The surface covered by this nanobody lay on a plasmid stabilization protein from Opitutae. It was mostly helical, with a short stretch of strand at one edge, and it mixed hydrophobic side chains with charged ones.

Target: MKVEYHKSFERDLRRVRDQNLLDRVEAVLVELEGSEVLDSIANIKAMKGHPDYFRVRIGGFRLGFKRIGGGVRIIRFLSRGDIYRKFP

Starting nanobody: QVQLVESGGGLVQAGGSLRLSCAASGSISILNVMGWYRQAPGKERELVAAITFIGDTDYADSVKGRFTISRDNAKNTVYLQMNSLKPEDTAVYYCNFAKYGDYYDGTPAETYWGKGTPVTVSS

Predicted structure:
């Protein structure tokens, strides 16, 4: 599916110093690009109360994104605690 | 394993323009920074411009307003449009590709380098 990026995602990534964590983020982005439906994505859940917003678990972090026409927009990469306070 | 091929260098008169291209091939990561560095004779290699996978840019002060970096992610290609060229821009221009984590904190991106394309600006 089409994957778009919000500038806030790059800002969040600038704080990550762990290359293994960045490689795992990339693996999820590759899975999203190669998939036609969100149901096939590992470790995905909808954000409670926000049916078009999703997150994928990556260790202690969450990749937050919005379903859009024809794909997704990647918005945040935050710790588990921060994602539920700051996203959507 | 990333290979970088530069093109578009050459000889140009001061005030002229050149467009450099760099095509990346091989195992291309999505989360990357591509850029241009230059090295004049007797000087250290310096950053000219960099662009992230989402299009956020950084420029050396000496080229701001004259040079524009852009990228085509479908072709894995980065471009440097060089306008209003000066003799001081004479150098070998090197394409650079780095994984996103290797670029932060101003540390030079040292993962993969092109062979360089010479640019000579005559007065």
């Amino acid at each position: 599916m089409k994957v778009e990026y919000h500038k806030s995602f790059e800002r969040d990534l600038r704080r990550v110093r762990d290359q293994n964590l960045l490689d795992r983020v990339e693996a999820v982005l590759v899975e999203l690009e190669g998939s036609e439906v969100l149901d096939s994505i590992a470790n995905i859940k909808a954000m409670k109360g926000h049916p078009d917003y999703f997150r994928v678990r990556i260790g202690g972090f969450r990749l937050g994104f919005k379903r859009i026409g024809g794909g997704v927009r990647i918005i945040r990469f935050l710790s588990r605690g921060d994602i539920y306070r700051k996203f959507p | 394993q990333v290979q970088l091929v530069e093109s578009g260098g050459g000889l140009v008169q001061a005030g002229g323009s050149l467009r450099l291209s760099c095509a990346a091939s091989g195992s291309i990561s999505i989360l990357n920074v591509m850029g241009w560095y230059r090295q004049a004779p007797g000087k250290e290699r310096e950053l000219v411009a960099a662009i992230t996978f989402i299009g956020d840019t950084d420029y050396a002060d000496s080229v701001k307003g004259r040079f524009t970096i852009s990228r085509d992610n479908a072709k894995n290609t980065v471009y440097l449009q060089m306008n209003s060229l000066k003799p001081e821009d004479t150098a070998v221009y090197y394409c650079n590709f780095a994984k996103y984590g290797d670029y932060y904190d101003g540390t030079p991106a040292e993962t993969y380098w092109g062979k360089g394309t010479p640019v000579t600006v005559s007065s």

Residues are numbered sequentially along each chain, not by an antibody scheme. All structures and effects on binding described here are computed estimates, plausible but never measured.

On the target, Tyr5, Phe9, Leu13, Val25 and Leu29 offered nonpolar surface, flanked by Glu10, Arg14, Asp23 and Glu26. Each step swapped one or more binder residues and was compared with the reference, the best design up to then.

The first step swapped Ser29 to Lys and Leu31 to Pro in CDR1, and Tyr100 to Leu in CDR3. Ser29 had grazed the target's Glu26, Leu31 had rested on its Leu13, Val25 and Leu29, and Tyr100 had packed against its Glu10 and Leu13, hydrogen-bonding to the glutamate. The combination was predicted to impair binding and was dropped. No reliable pose emerged. Proline may have distorted the loop, or a missing ring may have mattered, but the effects could not be separated.

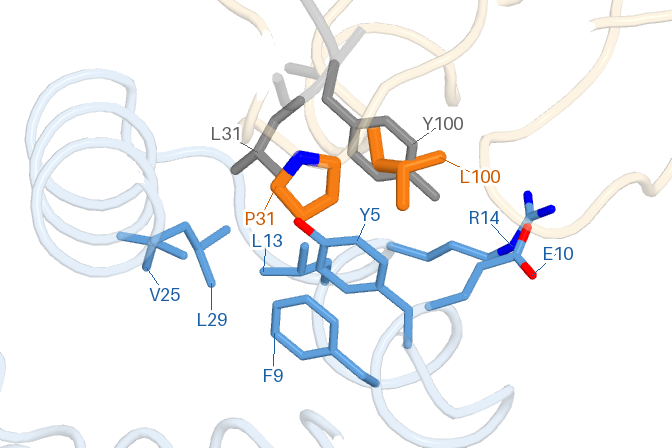
Leu31 to Pro and Tyr100 to Leu near the target's Glu10, Leu13 and Leu29, with old side chains gray, new ones orange and target residues blue. Only one of the repeated predictions is pictured each time, with dashes for its possible hydrogen bonds; the discussion ignores those that don't recur across predictions.

The next step combined Leu31 to Ile, Tyr100 to Phe and, in CDR2, Asp56 to Ser. Asp56 had formed a salt bridge with the target's Arg14 but sat close to the like charge of its Glu10. Together the swaps were predicted to improve binding, and all entered the reference. Ile31 kept leucine's partners and added packing and a backbone hydrogen bond to the target's Glu26. Ser56 hydrogen-bonded to Glu10, while Phe100 gave up its bond to that residue and packed on Glu10, Leu13 and Arg14. The binder's Tyr104 lost a bond to the Arg14 backbone. Relief of repulsion and closer packing may both have contributed.

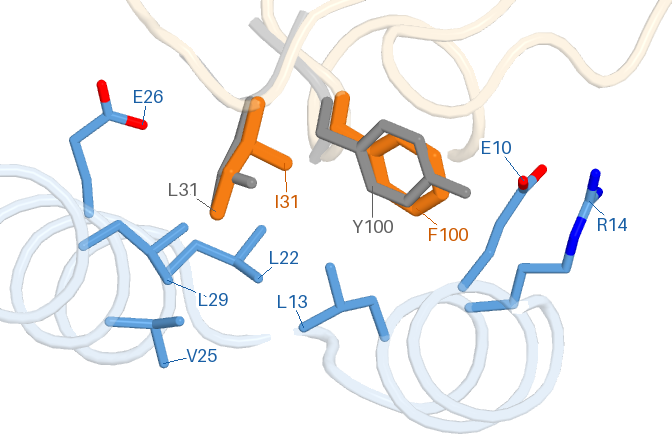
Leu31 to Ile and Tyr100 to Phe among the target's Glu10, Leu13, Arg14 and Glu26.

Ile54 in CDR2, which lay against the target's Tyr5 and Glu10, was then swapped to Val. Predicted binding was essentially unchanged, and isoleucine stayed. Valine touched the same residues, suggesting that the extra carbon added little.

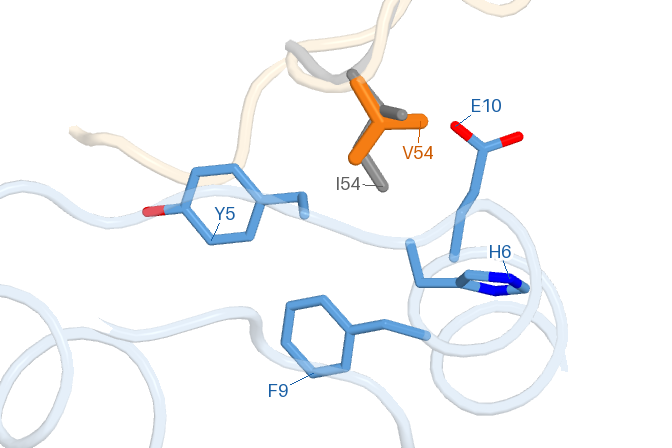
Ile54 to Val beside the target's Tyr5 and Glu10.

Ile54 to Lys put a long, charged side chain on that same patch. This was predicted to impair binding and was discarded. Lysine kept the old contacts and reached the target's His6 and Lys7 as well. Its nearness to another positive charge may have been costly, or the site may simply have preferred a compact hydrophobic group.

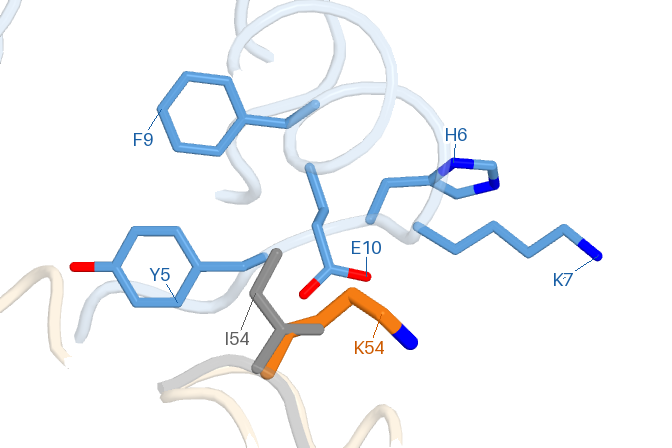
Ile54 to Lys with the target's Tyr5, His6, Lys7 and Glu10.

Ser56 to Arg, Phe100 to Met and Tyr104 to Glu came together. Ser56 had bonded to the target's Glu10, Phe100 had covered its Glu10, Leu13 and Arg14, and Tyr104 had both packed on and hydrogen-bonded to Arg14. The set was predicted to impair binding severely and was rejected. Without a trustworthy pose, no single cause could be identified, although both rings near Arg14 were gone.

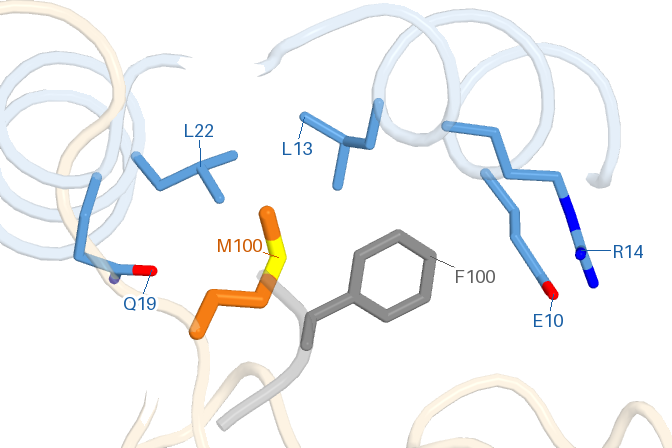
Phe100 to Met, laid onto the earlier design's pose, near the target's Glu10, Leu13 and Arg14.

Phe53 in CDR2, nestled against the target's Tyr5, Phe9 and Leu13, was swapped to Met. The swap was predicted to impair binding, so phenylalanine remained. Methionine lost Tyr5 and only brushed the other two, probably because a flexible chain could not fill the space like a flat ring.

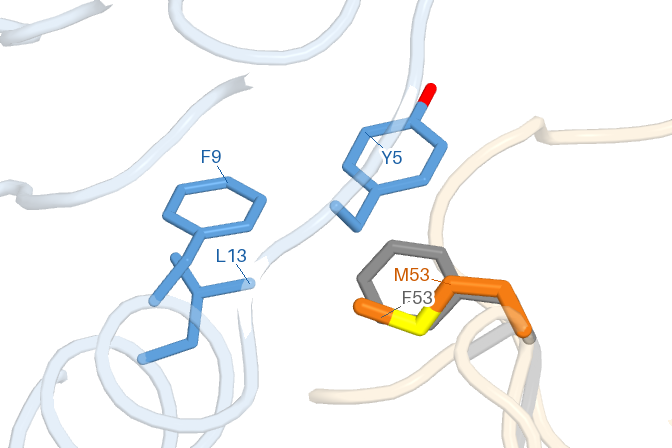
Phe53 to Met facing the target's Tyr5, Phe9 and Leu13.

Thr107 to Ser altered a CDR3 residue that had no lasting contact with the target. It was predicted to improve binding and joined the reference. Serine made no steady contact either, so the contacts did not explain the gain.

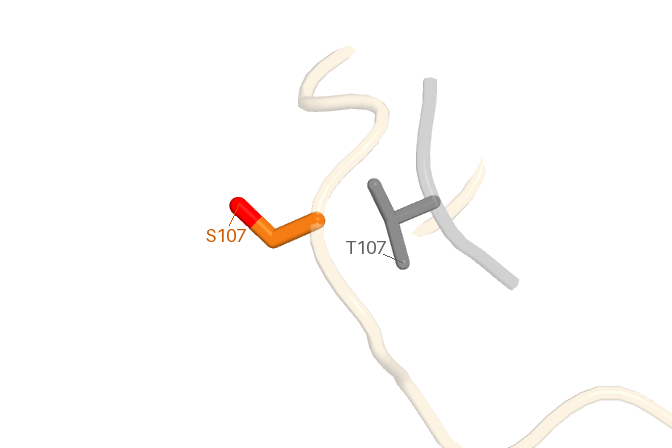
Thr107 to Ser, with no target residue close enough to be drawn.

Phe53 to Tyr added a hydroxyl to the ring that met the target's Tyr5, Phe9 and Leu13. This small addition was predicted to impair binding greatly and was not kept. Tyrosine held on to Tyr5 and Phe9 but lost Leu13. The hydroxyl presumably fitted poorly in a nonpolar recess and displaced the ring.

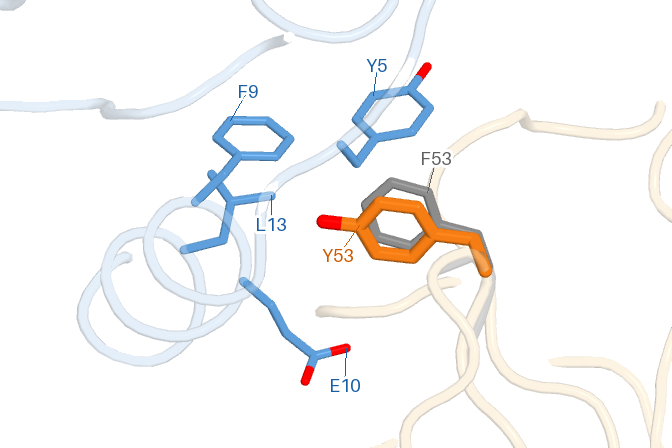
Phe53 to Tyr among the target's Tyr5, Phe9, Glu10 and Leu13.

Phe53 to Lys brought a charge to the same hydrophobic cluster. It too was predicted to impair binding greatly, and the reference stood. Lysine found no stable partner, while the binder's Ile31 and Lys99 lost their packing on the target's Glu26 and Gln19, respectively. Such distant losses suggested that Phe53 helped seat the whole nanobody.

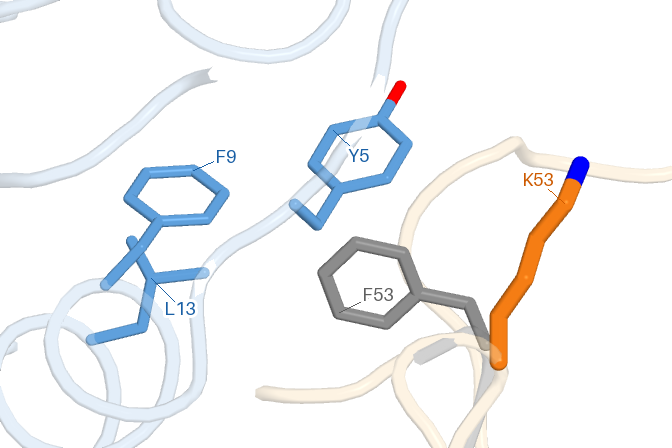
Lys in place of Phe53, with the target's Tyr5, Phe9 and Leu13.

Lys99 in CDR3, which packed on the target's Gln19 and formed a salt bridge with its Asp23, was shortened to Ser. The prediction was for impaired binding, and lysine was retained. Serine made no steady contact. Elsewhere, the binder's Ile54 gained the target's Lys7 and its Ile31 lost packing on Glu26. Both the reach and the charge of lysine had probably been useful.

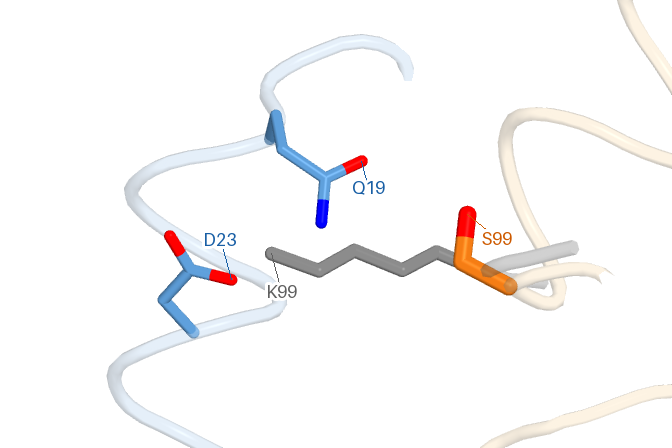
Lys99 to Ser opposite the target's Gln19 and Asp23.

Asp105, another CDR3 residue without a steady partner on the target, became Ser. This swap was predicted to improve binding and was carried forward. Serine also stayed clear of the target, leaving any effect on loop shape or overall charge a conjecture.

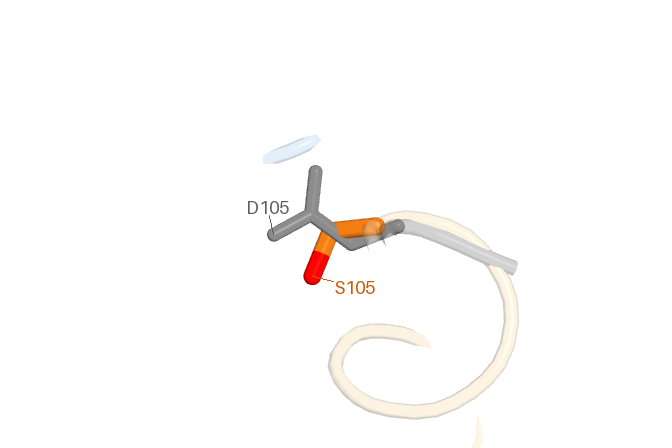
Asp105 to Ser, with no target residue near enough to show.

Ser29 to Tyr enlarged a residue that had only skimmed the target's Glu26. No real change in binding was predicted, and serine stayed. Yet tyrosine hydrogen-bonded to the target's Gln19 and Asp23 and to the backbone of Leu22 and Asp23, and packed on Glu26. These bonds may merely have replaced bonds to water.

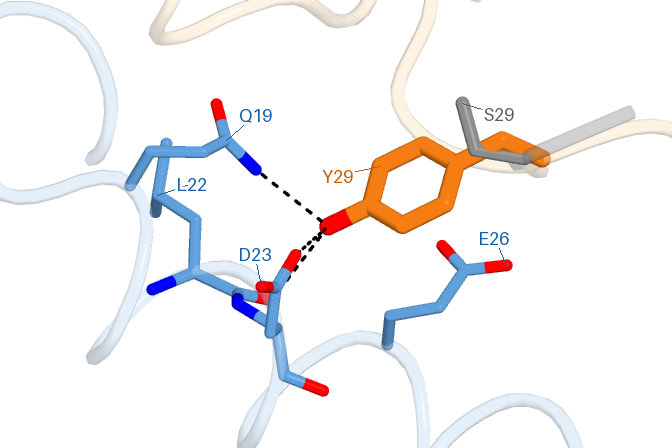
Ser29 to Tyr beside the target's Gln19, Leu22, Asp23 and Glu26.

Gly101 in CDR3, whose backbone hydrogen-bonded to the target's Gln19, was swapped to Asp. The change was predicted to impair binding and was set aside. Aspartate packed on the target's Arg17 and Leu22, but both it and the binder's neighboring Asp102 lost their backbone bonds to Gln19. A side chain here probably kept the loop from lying so close.

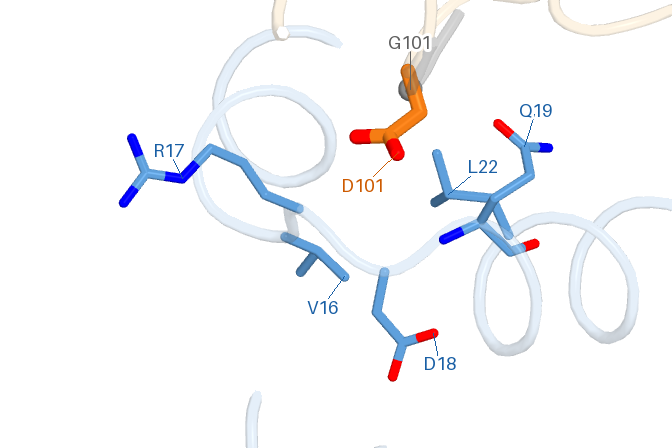
Gly101 to Asp near the target's Arg17, Gln19 and Leu22.

Another step joined Ser29 to Asn, Ile54 to Thr and Lys99 to Phe. The old residues had, in turn, grazed the target's Glu26, packed on its Tyr5 and Glu10, and engaged its Gln19 and Asp23. The trio was predicted to impair binding, and none was adopted. Asn29 still only grazed Glu26, and Thr54 kept Tyr5 while hydrogen-bonding to Glu10. Phe99 had no steady contact, and the binder's Gly101 and Asp102 lost their backbone bonds to Gln19. The missing salt bridge was a plausible contributor, as with Ser99, though it was not isolated here.

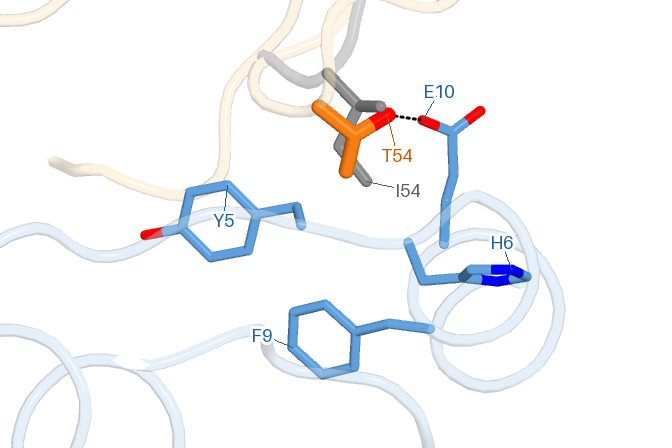
Ile54 to Thr beside the target's Tyr5 and Glu10.

Tyr104 to Phe removed the hydroxyl from a residue that packed on and hydrogen-bonded to the target's Arg14. Binding was predicted to stay about level, and tyrosine remained. Phenylalanine kept the packing without the bond, which implied that the bond was worth little.

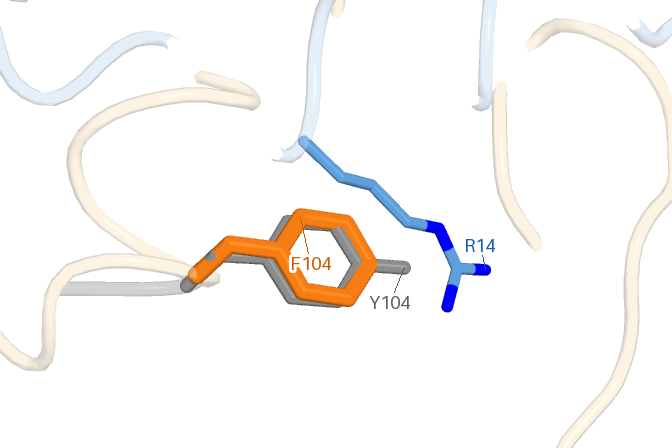
Tyr104 to Phe against the target's Arg14.

Ser29 to Asp, Phe53 to Lys and Phe100 to Lys placed charges at the light contact with the target's Glu26 and at both rings that met its Leu13. The combination was predicted to impair binding sharply and was abandoned. No dependable pose was found. Lys53 had been damaging alone, so the share of the other swaps was unclear.

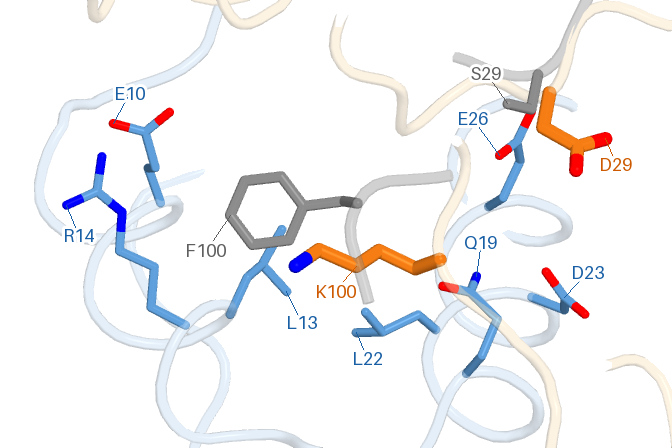
Phe100 to Lys and Ser29 to Asp, laid onto the earlier design's pose, near the target's Leu13, Arg14 and Glu26.

Ile28 to Lys in CDR1 accompanied Thr52 to Tyr and Ser56 to His in CDR2. Ile28 had brushed the target's Glu26, while Thr52 and Ser56 had hydrogen-bonded to its Glu10, with Thr52 also packing there. These swaps were predicted to impair binding heavily, leaving the reference in place. Lys28 remained peripheral, Tyr52 packed on Glu10 without bonding, and His56 did both. Crowding around the glutamate and the lost bond were possible causes.

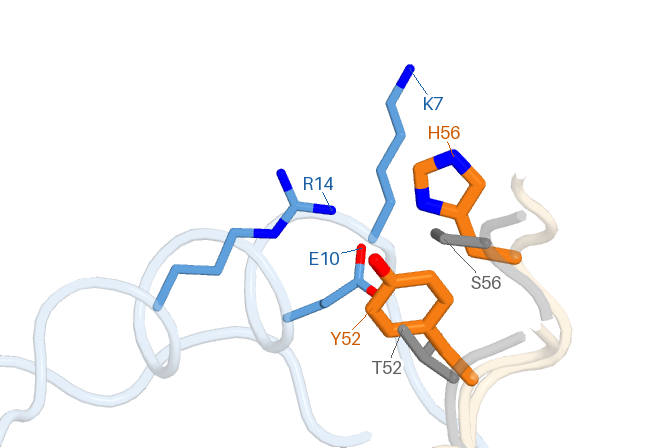
Thr52 to Tyr and Ser56 to His near the target's Lys7, Glu10 and Arg14.

Phe100 to Lys was then tried alone, replacing the ring that spanned the target's Glu10, Leu13 and Arg14. It was predicted to impair binding greatly and was rejected. Lysine left Leu13 and hardly touched the other two. The binder's Ile31 also lost packing on the target's Val25 and Glu26, and its Lys99 on Gln19. The site apparently needed a broad nonpolar face more than a charge to complement Glu10.

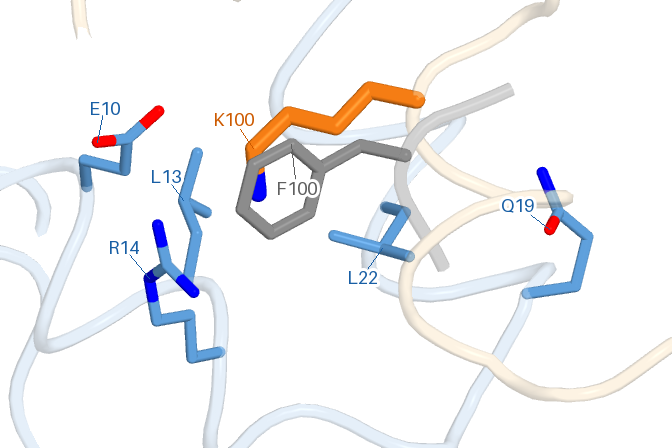
Phe100 to Lys with the target's Glu10, Leu13 and Arg14.

The best design overall carried Leu31 to Ile, Asp56 to Ser, Tyr100 to Phe, Asp105 to Ser and Thr107 to Ser. It was predicted to bind far better than the starting nanobody, through a confidently modelled interface.

Final nanobody: QVQLVESGGGLVQAGGSLRLSCAASGSISIINVMGWYRQAPGKERELVAAITFIGSTDYADSVKGRFTISRDNAKNTVYLQMNSLKPEDTAVYYCNFAKFGDYYSGSPAETYWGKGTPVTVSS

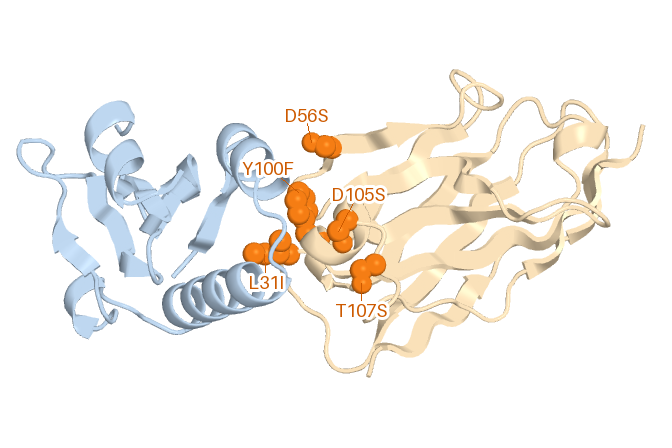
The whole final complex, with the target pale blue, the binder pale orange and side chains that differ from the start as orange spheres.

The predictions favored a hydrophobic core around the target's Leu13, built from the binder's Phe53, Phe100 and Ile31, with Ile30 alongside and Ile or Val at position 54. Around it they favored small hydroxyl residues at binder positions 52 and 56 for the target's Glu10, Lys99 for its Asp23, and Gly101 for backbone bonding to its Gln19. Either Tyr or Phe served at position 104 against the target's Arg14, and serine was preferred at 105 and 107 for reasons unseen. Support for positions 31, 52 and 56 came only from combined swaps, and Ile30 was never varied. The changes to avoid were lysine at 53, 54 or 100, a hydroxyl or a flexible chain in place of the plain ring at 53, and any swap that gave up the polar contacts of Lys99 or Gly101.